Recognition of the cyanophage Pam3 baseplate plug protein gp18 by a minibinder

The surface covered by the binder lies mainly near the amino terminus of the target, a baseplate plug gp18 domain-containing protein from cyanophage Pam3. Here short strands, joined by a loop, present a mixture of polar and aliphatic side chains. The binder is a miniprotein of 74 residues. All structures and binding outcomes described here come from computation, and none has been measured.

Target sequence: MKTINSISNIPNQTIQVPIGDYDYKIRFIYCDGFMAYDFYIDDDIVVQGYRMTIGQLLIPYSYQEVDGNFILDTDGSDIDYKEFGVTQFLRYLNAEESADWREALRNGGR

Starting binder: NNYINATKIEQQFVDGGKTYYVRYDITRDDKGKPSIKISLVDENGVVIKDKDLTLRGFQAFAKQIAKIIYDQNQ

Structure prediction before any mutation:
Amino acid sequence: MKTINSISNIPNQTIQVPIGDYDYKIRFIYCDGFMAYDFYIDDDIVVQGYRMTIGQLLIPYSYQEVDGNFILDTDGSDIDYKEFGVTQFLRYLNAEESADWREALRNGGR
Amino acid sequence: NNYINATKIEQQFVDGGKTYYVRYDITRDDKGKPSIKISLVDENGVVIKDKDLTLRGFQAFAKQIAKIIYDQNQ
Repeated sequence: MKTINSISNIPNQTIQVPIGDYDYKIRFIYCDGFMAYDFYIDDDIVVQGYRMTIGQLLIPYSYQEVDGNFILDTDGSDIDYKEFGVTQFLRYLNAEESADWREALRNGGR
Repeated sequence: NNYINATKIEQQFVDGGKTYYVRYDITRDDKGKPSIKISLVDENGVVIKDKDLTLRGFQAFAKQIAKIIYDQNQ
């Protein structure tokens, strides 16, 4: 699991990060008390206006993954853009780590 | 290395009822030293070259953010 550098503690930002053969773009959106996001792979929209929730992968379904996945790591705290890059970090999970995370959610979920 | 670097960051801001974007383009030389290029971009994606008061306020803020990005990428 790796940390994406250069996410800022601001409410509305878009980051672009190439990893392997793919160019990922994530638009973070502040919505009066919660965060939403748009997710792109090579400029193709994968999800648009999805609500950010604790413990969820940003690419929601495994069939949408082209390699790995992303998660906002809040260490159990509520998502707060003022903490981005301070106590809350965008992480990249490789394909194995993403699969393990999905398995953990299935086994620990309701 | 446990880090992956973004190559481009855009921040939205509104001034005088108009939408602007601050764009930070992050590149590295052959020695791995980061360089941050700052652009102010209008709502249509056109780089703004005017030296109005809004641009000056944006430059001060953007330089502060670029320093943070530079320090993270060392």

The starting design has no reliably predicted position on the target. It serves as the first running best, and each round makes one mutation in the running best and compares the two.

Round 1. Incorporating Lys8Met, in the binder's second strand, is predicted to reduce affinity. Methionine keeps a long, flexible side chain but gives up the positive charge. Neither version docks reliably, so no particular contact accounts for the decline.

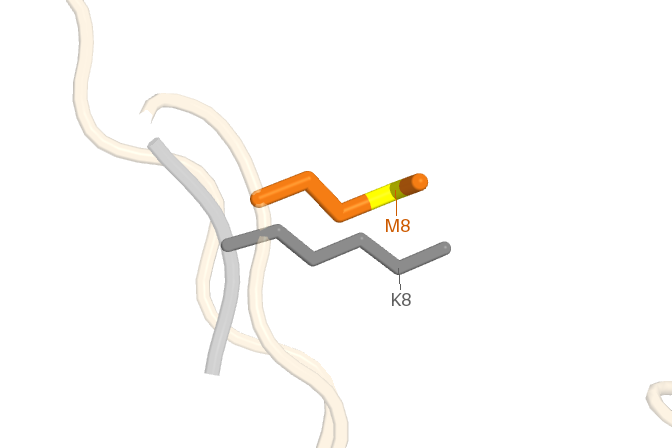
Lys8Met, with the old binder superimposed on the new pose and no target residue near enough to draw; close-ups show the old side chain in gray, the new in orange and target residues in blue. Dashes in these pictures mark polar contacts in a single prediction; the text follows the consensus of the predictions, so the two can differ.

Round 2. For the Tyr3Asn variant, the computed strength of binding shrinks. A broad aromatic ring in the binder's first strand gives way to a small amide with less surface for packing. The placement is uncertain before and after, which leaves the cause open.

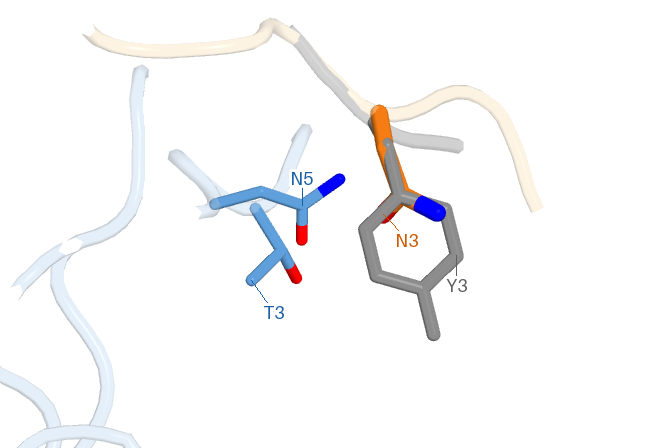
Tyr3Asn with target Thr3 and Asn5.

Round 3. After Ile4Gln, the predicted affinity for the target is lower. The mutation makes a hydrophobic position in the first strand polar, and an amide is generally more costly to bury. Again there is no dependable pose in which to examine this.

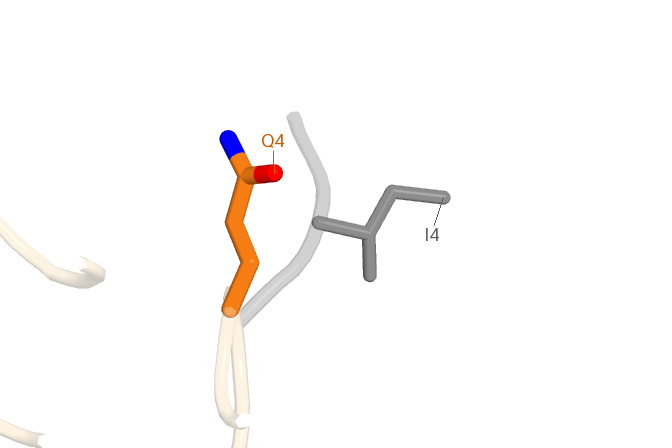
Ile4Gln, with the old binder superimposed on the new pose and no target residue within drawing range.

Round 4. Glu10Asp is likely a setback for binding. Aspartate retains the charge at this second-strand position but is shorter and generally less suited to a strand. With neither design settled on the target, that is only a possible explanation.

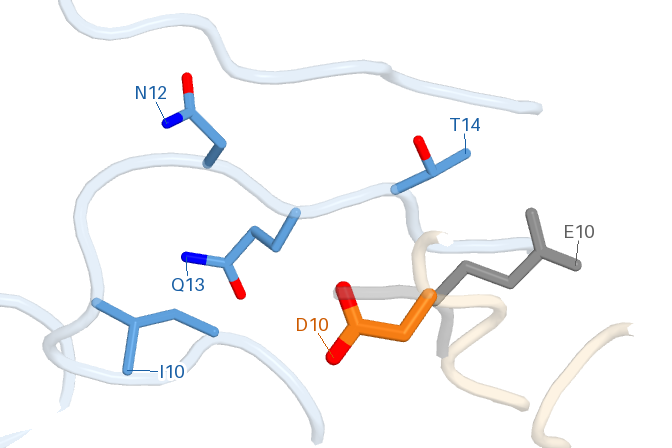
Glu10Asp with target Ile10, Asn12, Gln13 and Thr14.

Round 5. The Lys8Arg variant is expected to gain affinity for the target. A credible pose appears, in which the backbone of binder Arg8 hydrogen-bonds to the backbone of target Gln16, as between paired strands. Lysine could in principle make the same bond, so arginine presumably helps indirectly, perhaps by laying its long side chain and flat guanidinium group across the neighboring strand. Lys8Arg is carried forward.

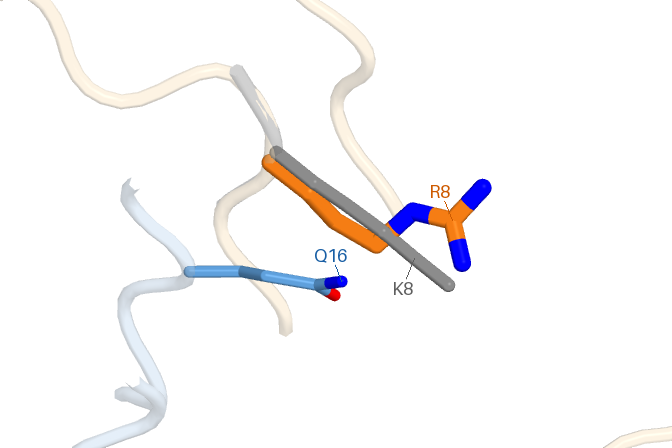
Lys8Arg with target Gln16.

Round 6. Incorporating Ile26Leu, in the binder's third strand, is predicted to weaken binding. Ile26 only grazes target Ser6, yet with leucine the pose becomes uncertain. So marginal a contact hardly explains the result; the beta-branched isoleucine may instead support the binder's own sheet.

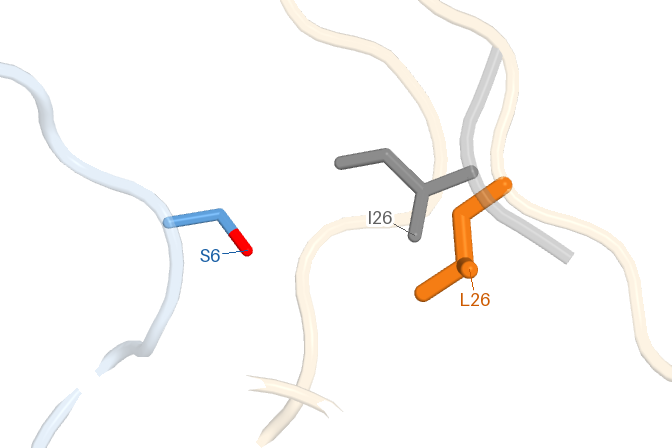
Ile26Leu with target Ser6.

Round 7. For the Glu10Ile variant, the modelled strength of binding shrinks sharply. Binder Glu10 pairs through its backbone with target Thr14, and with isoleucine no reliable pose remains. Isoleucine favors strands, so strand preference alone cannot explain both this result and that of aspartate. A long polar side chain may best suit the polar surroundings of target Thr14.

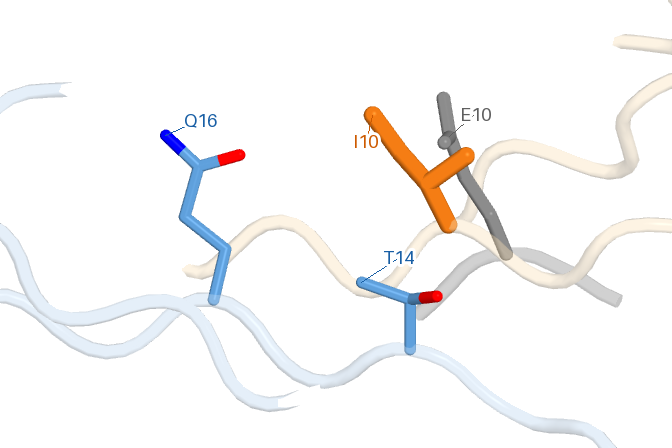
Glu10Ile, superimposed on the earlier design's pose, with target Thr14 and Gln16.

Round 8. After Ile9Arg, the computed affinity is much lower. Ile9, in the binder's second strand, packs against target Ser6, whereas the arginine variant has no dependable placement. A long, charged side chain probably fits poorly where a compact hydrophobic one lies against the target's loop.

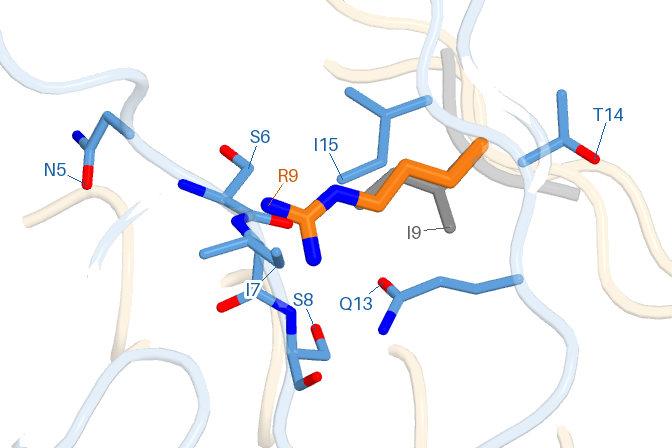
Ile9Arg, superimposed on the earlier design's pose, with target residues including Ser6, Ile7, Ser8 and Ile15.

Round 9. Tyr3Ala is likely a step backward in affinity. The binder's tyrosine rests against target Thr3 and Asn5, which alanine only brushes. Together with the asparagine result, this suggests that the position needs a large side chain to cover the target's first strand.

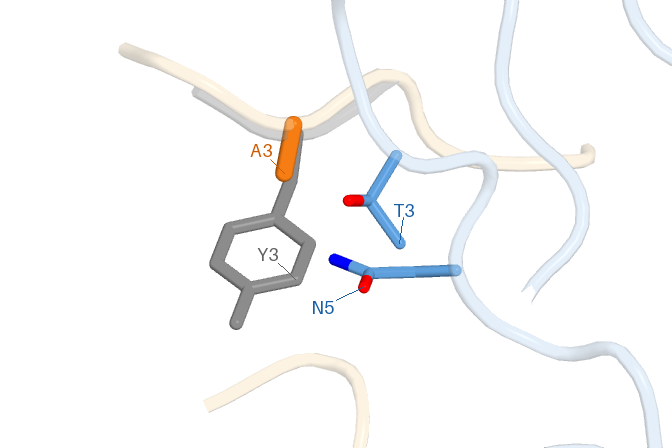
Tyr3Ala with target Thr3 and Asn5.

Round 10. The Ala6His variant is expected to lose much of its affinity. Ala6 sits in the loop between the binder's first two strands, lightly touching target Asn5, Ser6, Ile15, Gln16 and Val17. With histidine the pose is no longer reliable, plausibly because the bulky polar ring cannot fit among these close neighbors.

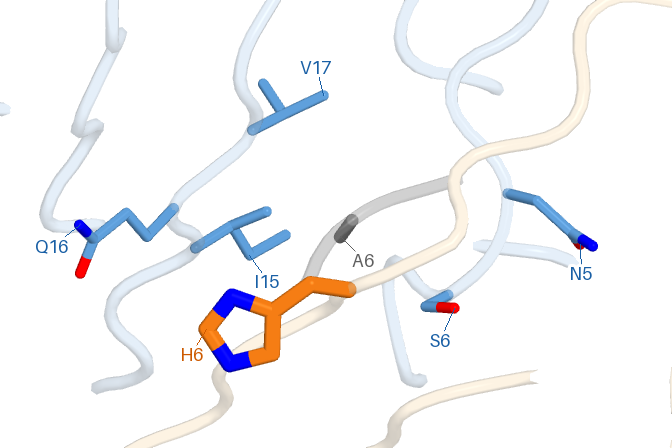
Ala6His, superimposed on the earlier design's pose, with target Asn5, Ser6, Ile15, Gln16 and Val17.

Round 11. Incorporating Gln12Lys, in the second strand, is predicted to reduce affinity. Binder Gln12 hydrogen-bonds to target Arg27, while the lysine variant does not dock with confidence. Lysine cannot accept a hydrogen bond from arginine and brings a like charge near it, either of which could be responsible.

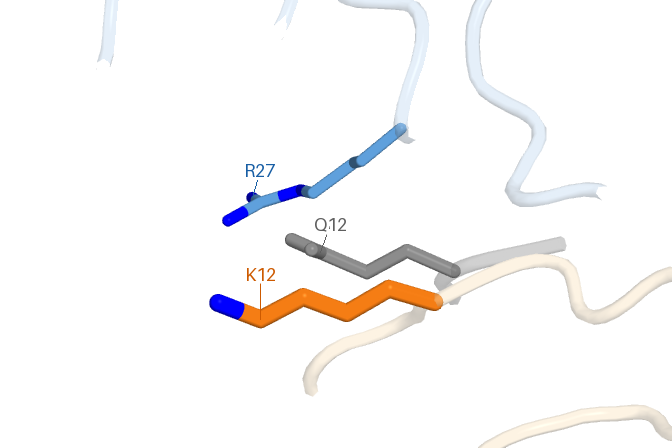
Gln12Lys with target Arg27.

Round 12. For the Arg8Asn variant, the predicted strength of binding falls steeply. The backbone pairing with target Gln16 disappears along with any trustworthy pose. Asparagine is short and a poor strand former, but the long methionine and lysine also trail arginine, which points to a role for the guanidinium group itself.

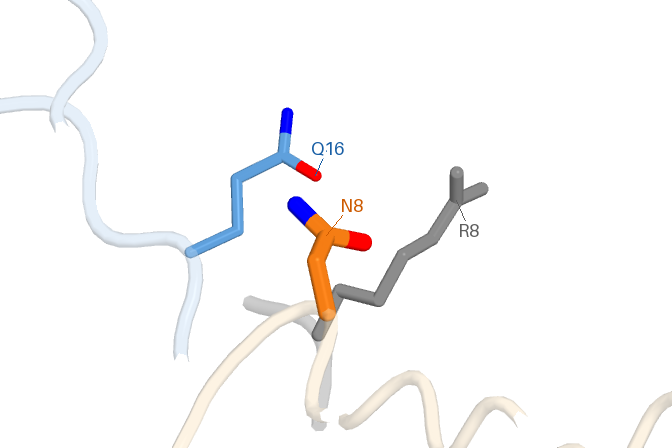
Arg8Asn, superimposed on the earlier design's pose, with target Gln16.

Round 13. After Ala6Pro, the modelled affinity is higher. Alanine's scattered light contacts give way to firm packing against target Asn5. Elsewhere, binder Gln11 gains a hydrogen bond to target Ser8, and binder Gln12 trades its bond to target Arg27 for packing on target Asn12. Binder Gln72 shifts its hydrogen bond from the backbone of target Ile7 to target Ser6, and binder Thr7 loses one to the backbone of target Gln16. The compact, rigid proline may hold the loop in a shape that suits the site. Ala6Pro joins Lys8Arg in the running best.

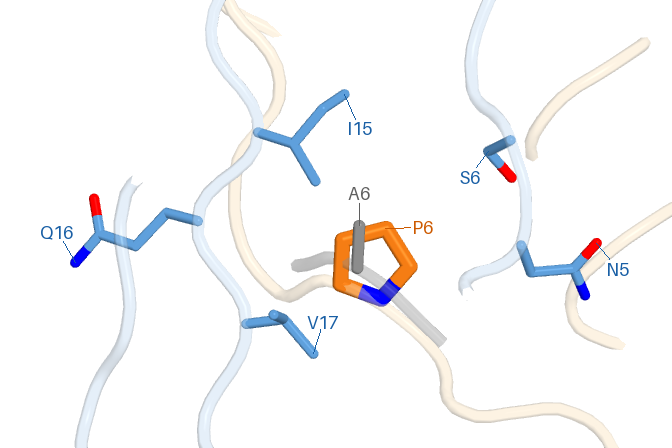
Ala6Pro with target Asn5, Ser6, Ile15, Gln16 and Val17.

Round 14. Gly57Ala, in the binder's helix, is likely a large improvement in affinity. Neither residue makes a lasting contact with the target, but the interface rearranges. Binder Phe61 and Gln64 now pack against target Ile10, and binder Ile68 against target Ser6. Binder Ile9 leaves target Ser6, and hydrogen bonds are lost from the backbone of binder Gln72 to target Asn5 and from binder Asn73 to target Ser6. Alanine favors helices far more than glycine does, so a steadier helix may seat better on the target's loop. Gly57Ala is carried forward.

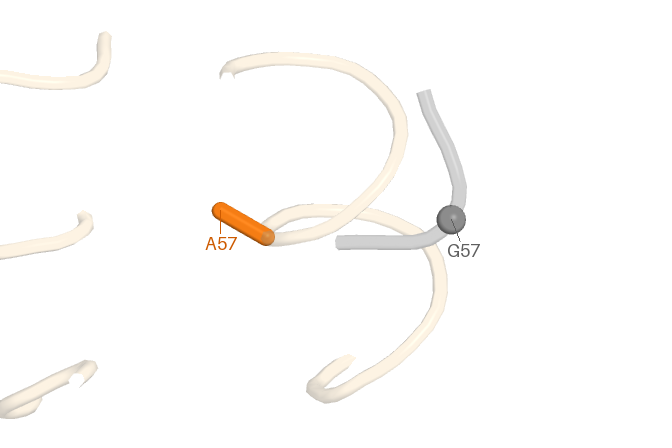
Gly57Ala, with the old binder superimposed on the new pose and no target residue close enough to show.

Round 15. The Ile4Pro variant is expected to lose affinity. Binder Ile4 packs against target Lys2, Ile4, Ile19 and Tyr92, and its backbone pairs with target Thr3 and Asn5. Proline keeps only the packing on target Lys2 and Ile4. Binder Asn2 also loses its backbone bond to target Thr3, and binder Ile9 its contact with target Ile15. Proline has no backbone amide hydrogen to donate, which probably undoes the strand pairing.

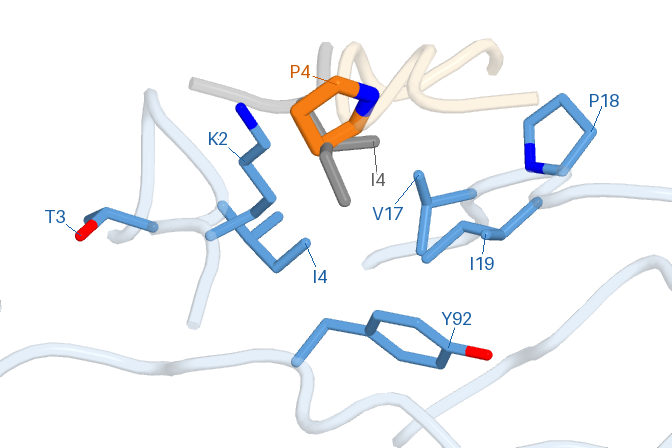
Ile4Pro with target residues including Lys2, Thr3, Ile4, Ile19 and Tyr92.

Round 16. Incorporating Pro6Ile is predicted to lower affinity. Isoleucine packs against target Ile4, Ile7 and Ile15 instead of Asn5. Hydrogen bonds return from binder Thr7 and Gln12 to the target's Gln16 backbone and Arg27, respectively, and binder Lys67 gains one to target Asn9. However, binder Ile9 leaves target Ile15, and binder Gln11 loses both its bond to target Ser8 and its packing on target Ile10. The new hydrophobic contacts apparently do not make up for a looser loop and displaced neighbors.

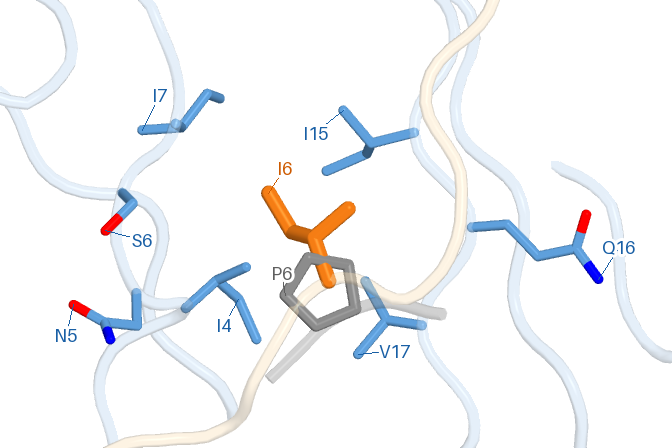
Pro6Ile with target residues including Ile4, Asn5, Ile7 and Ile15.

Round 17. For the Ile4Leu variant, the computed strength of binding persists, essentially unchanged. Leucine reproduces the packing on target Lys2, Ile4, Ile19 and Tyr92 and the backbone bonds to target Thr3 and Asn5. Given the glutamine and proline results, this site appears to want an aliphatic residue able to pair as a strand, whatever its branching. The running best keeps isoleucine.

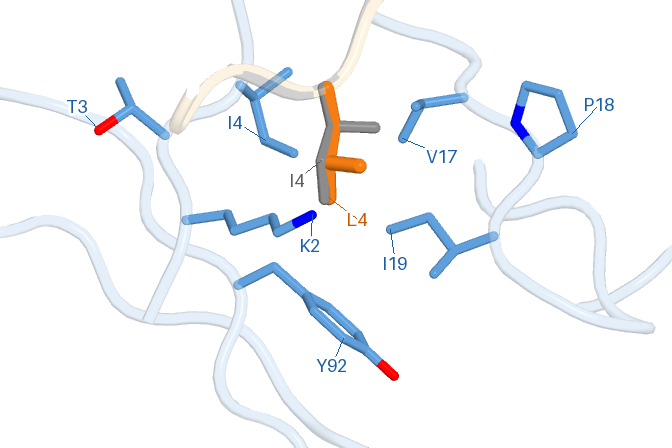
Ile4Leu with target residues including Lys2, Thr3, Ile4, Ile19 and Tyr92.

The best design overall carries Ala6Pro, Lys8Arg and Gly57Ala. It has a confidently modelled interface and is predicted to bind far better than the starting design.

Final binder: NNYINPTRIEQQFVDGGKTYYVRYDITRDDKGKPSIKISLVDENGVVIKDKDLTLRAFQAFAKQIAKIIYDQNQ

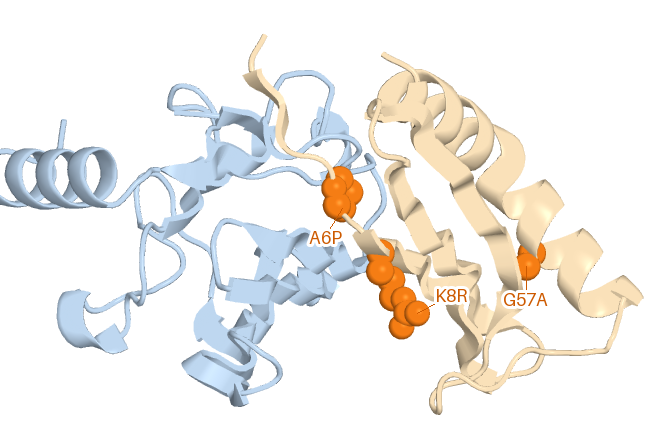
The final complex, with the target in pale blue, the binder in pale orange and side chains that differ from the start as orange spheres.

For this target, the predictions favor a binder that pairs with two strands and covers the loop between them. Binder Asn2 and Ile4 make backbone bonds along target Thr3 and Asn5, while binder Thr7, Arg8, Glu10 and Gln12 do so along target Gln16, Thr14 and Asn12. The preferred binder side chains are a large ring at position 3, isoleucine or leucine at 4, proline at 6, arginine at 8 to lie against target Gln16, and a compact hydrophobe at 9 against target Ile15. Long polar residues suit positions 10 and 12, as glutamate and glutamine respectively, and isoleucine is preferred at 26. In the helix, alanine at 57 appears to help binder Phe61 and Gln64 cover target Ile10, and binder Ile68 cover target Ser6.

The predictions disfavor small side chains at binder position 3, glutamine or proline at 4, bulky residues at 6, and methionine or asparagine at 8. They also argue against a positive charge at 9 or 12, aspartate or isoleucine at 10, and glycine at 57.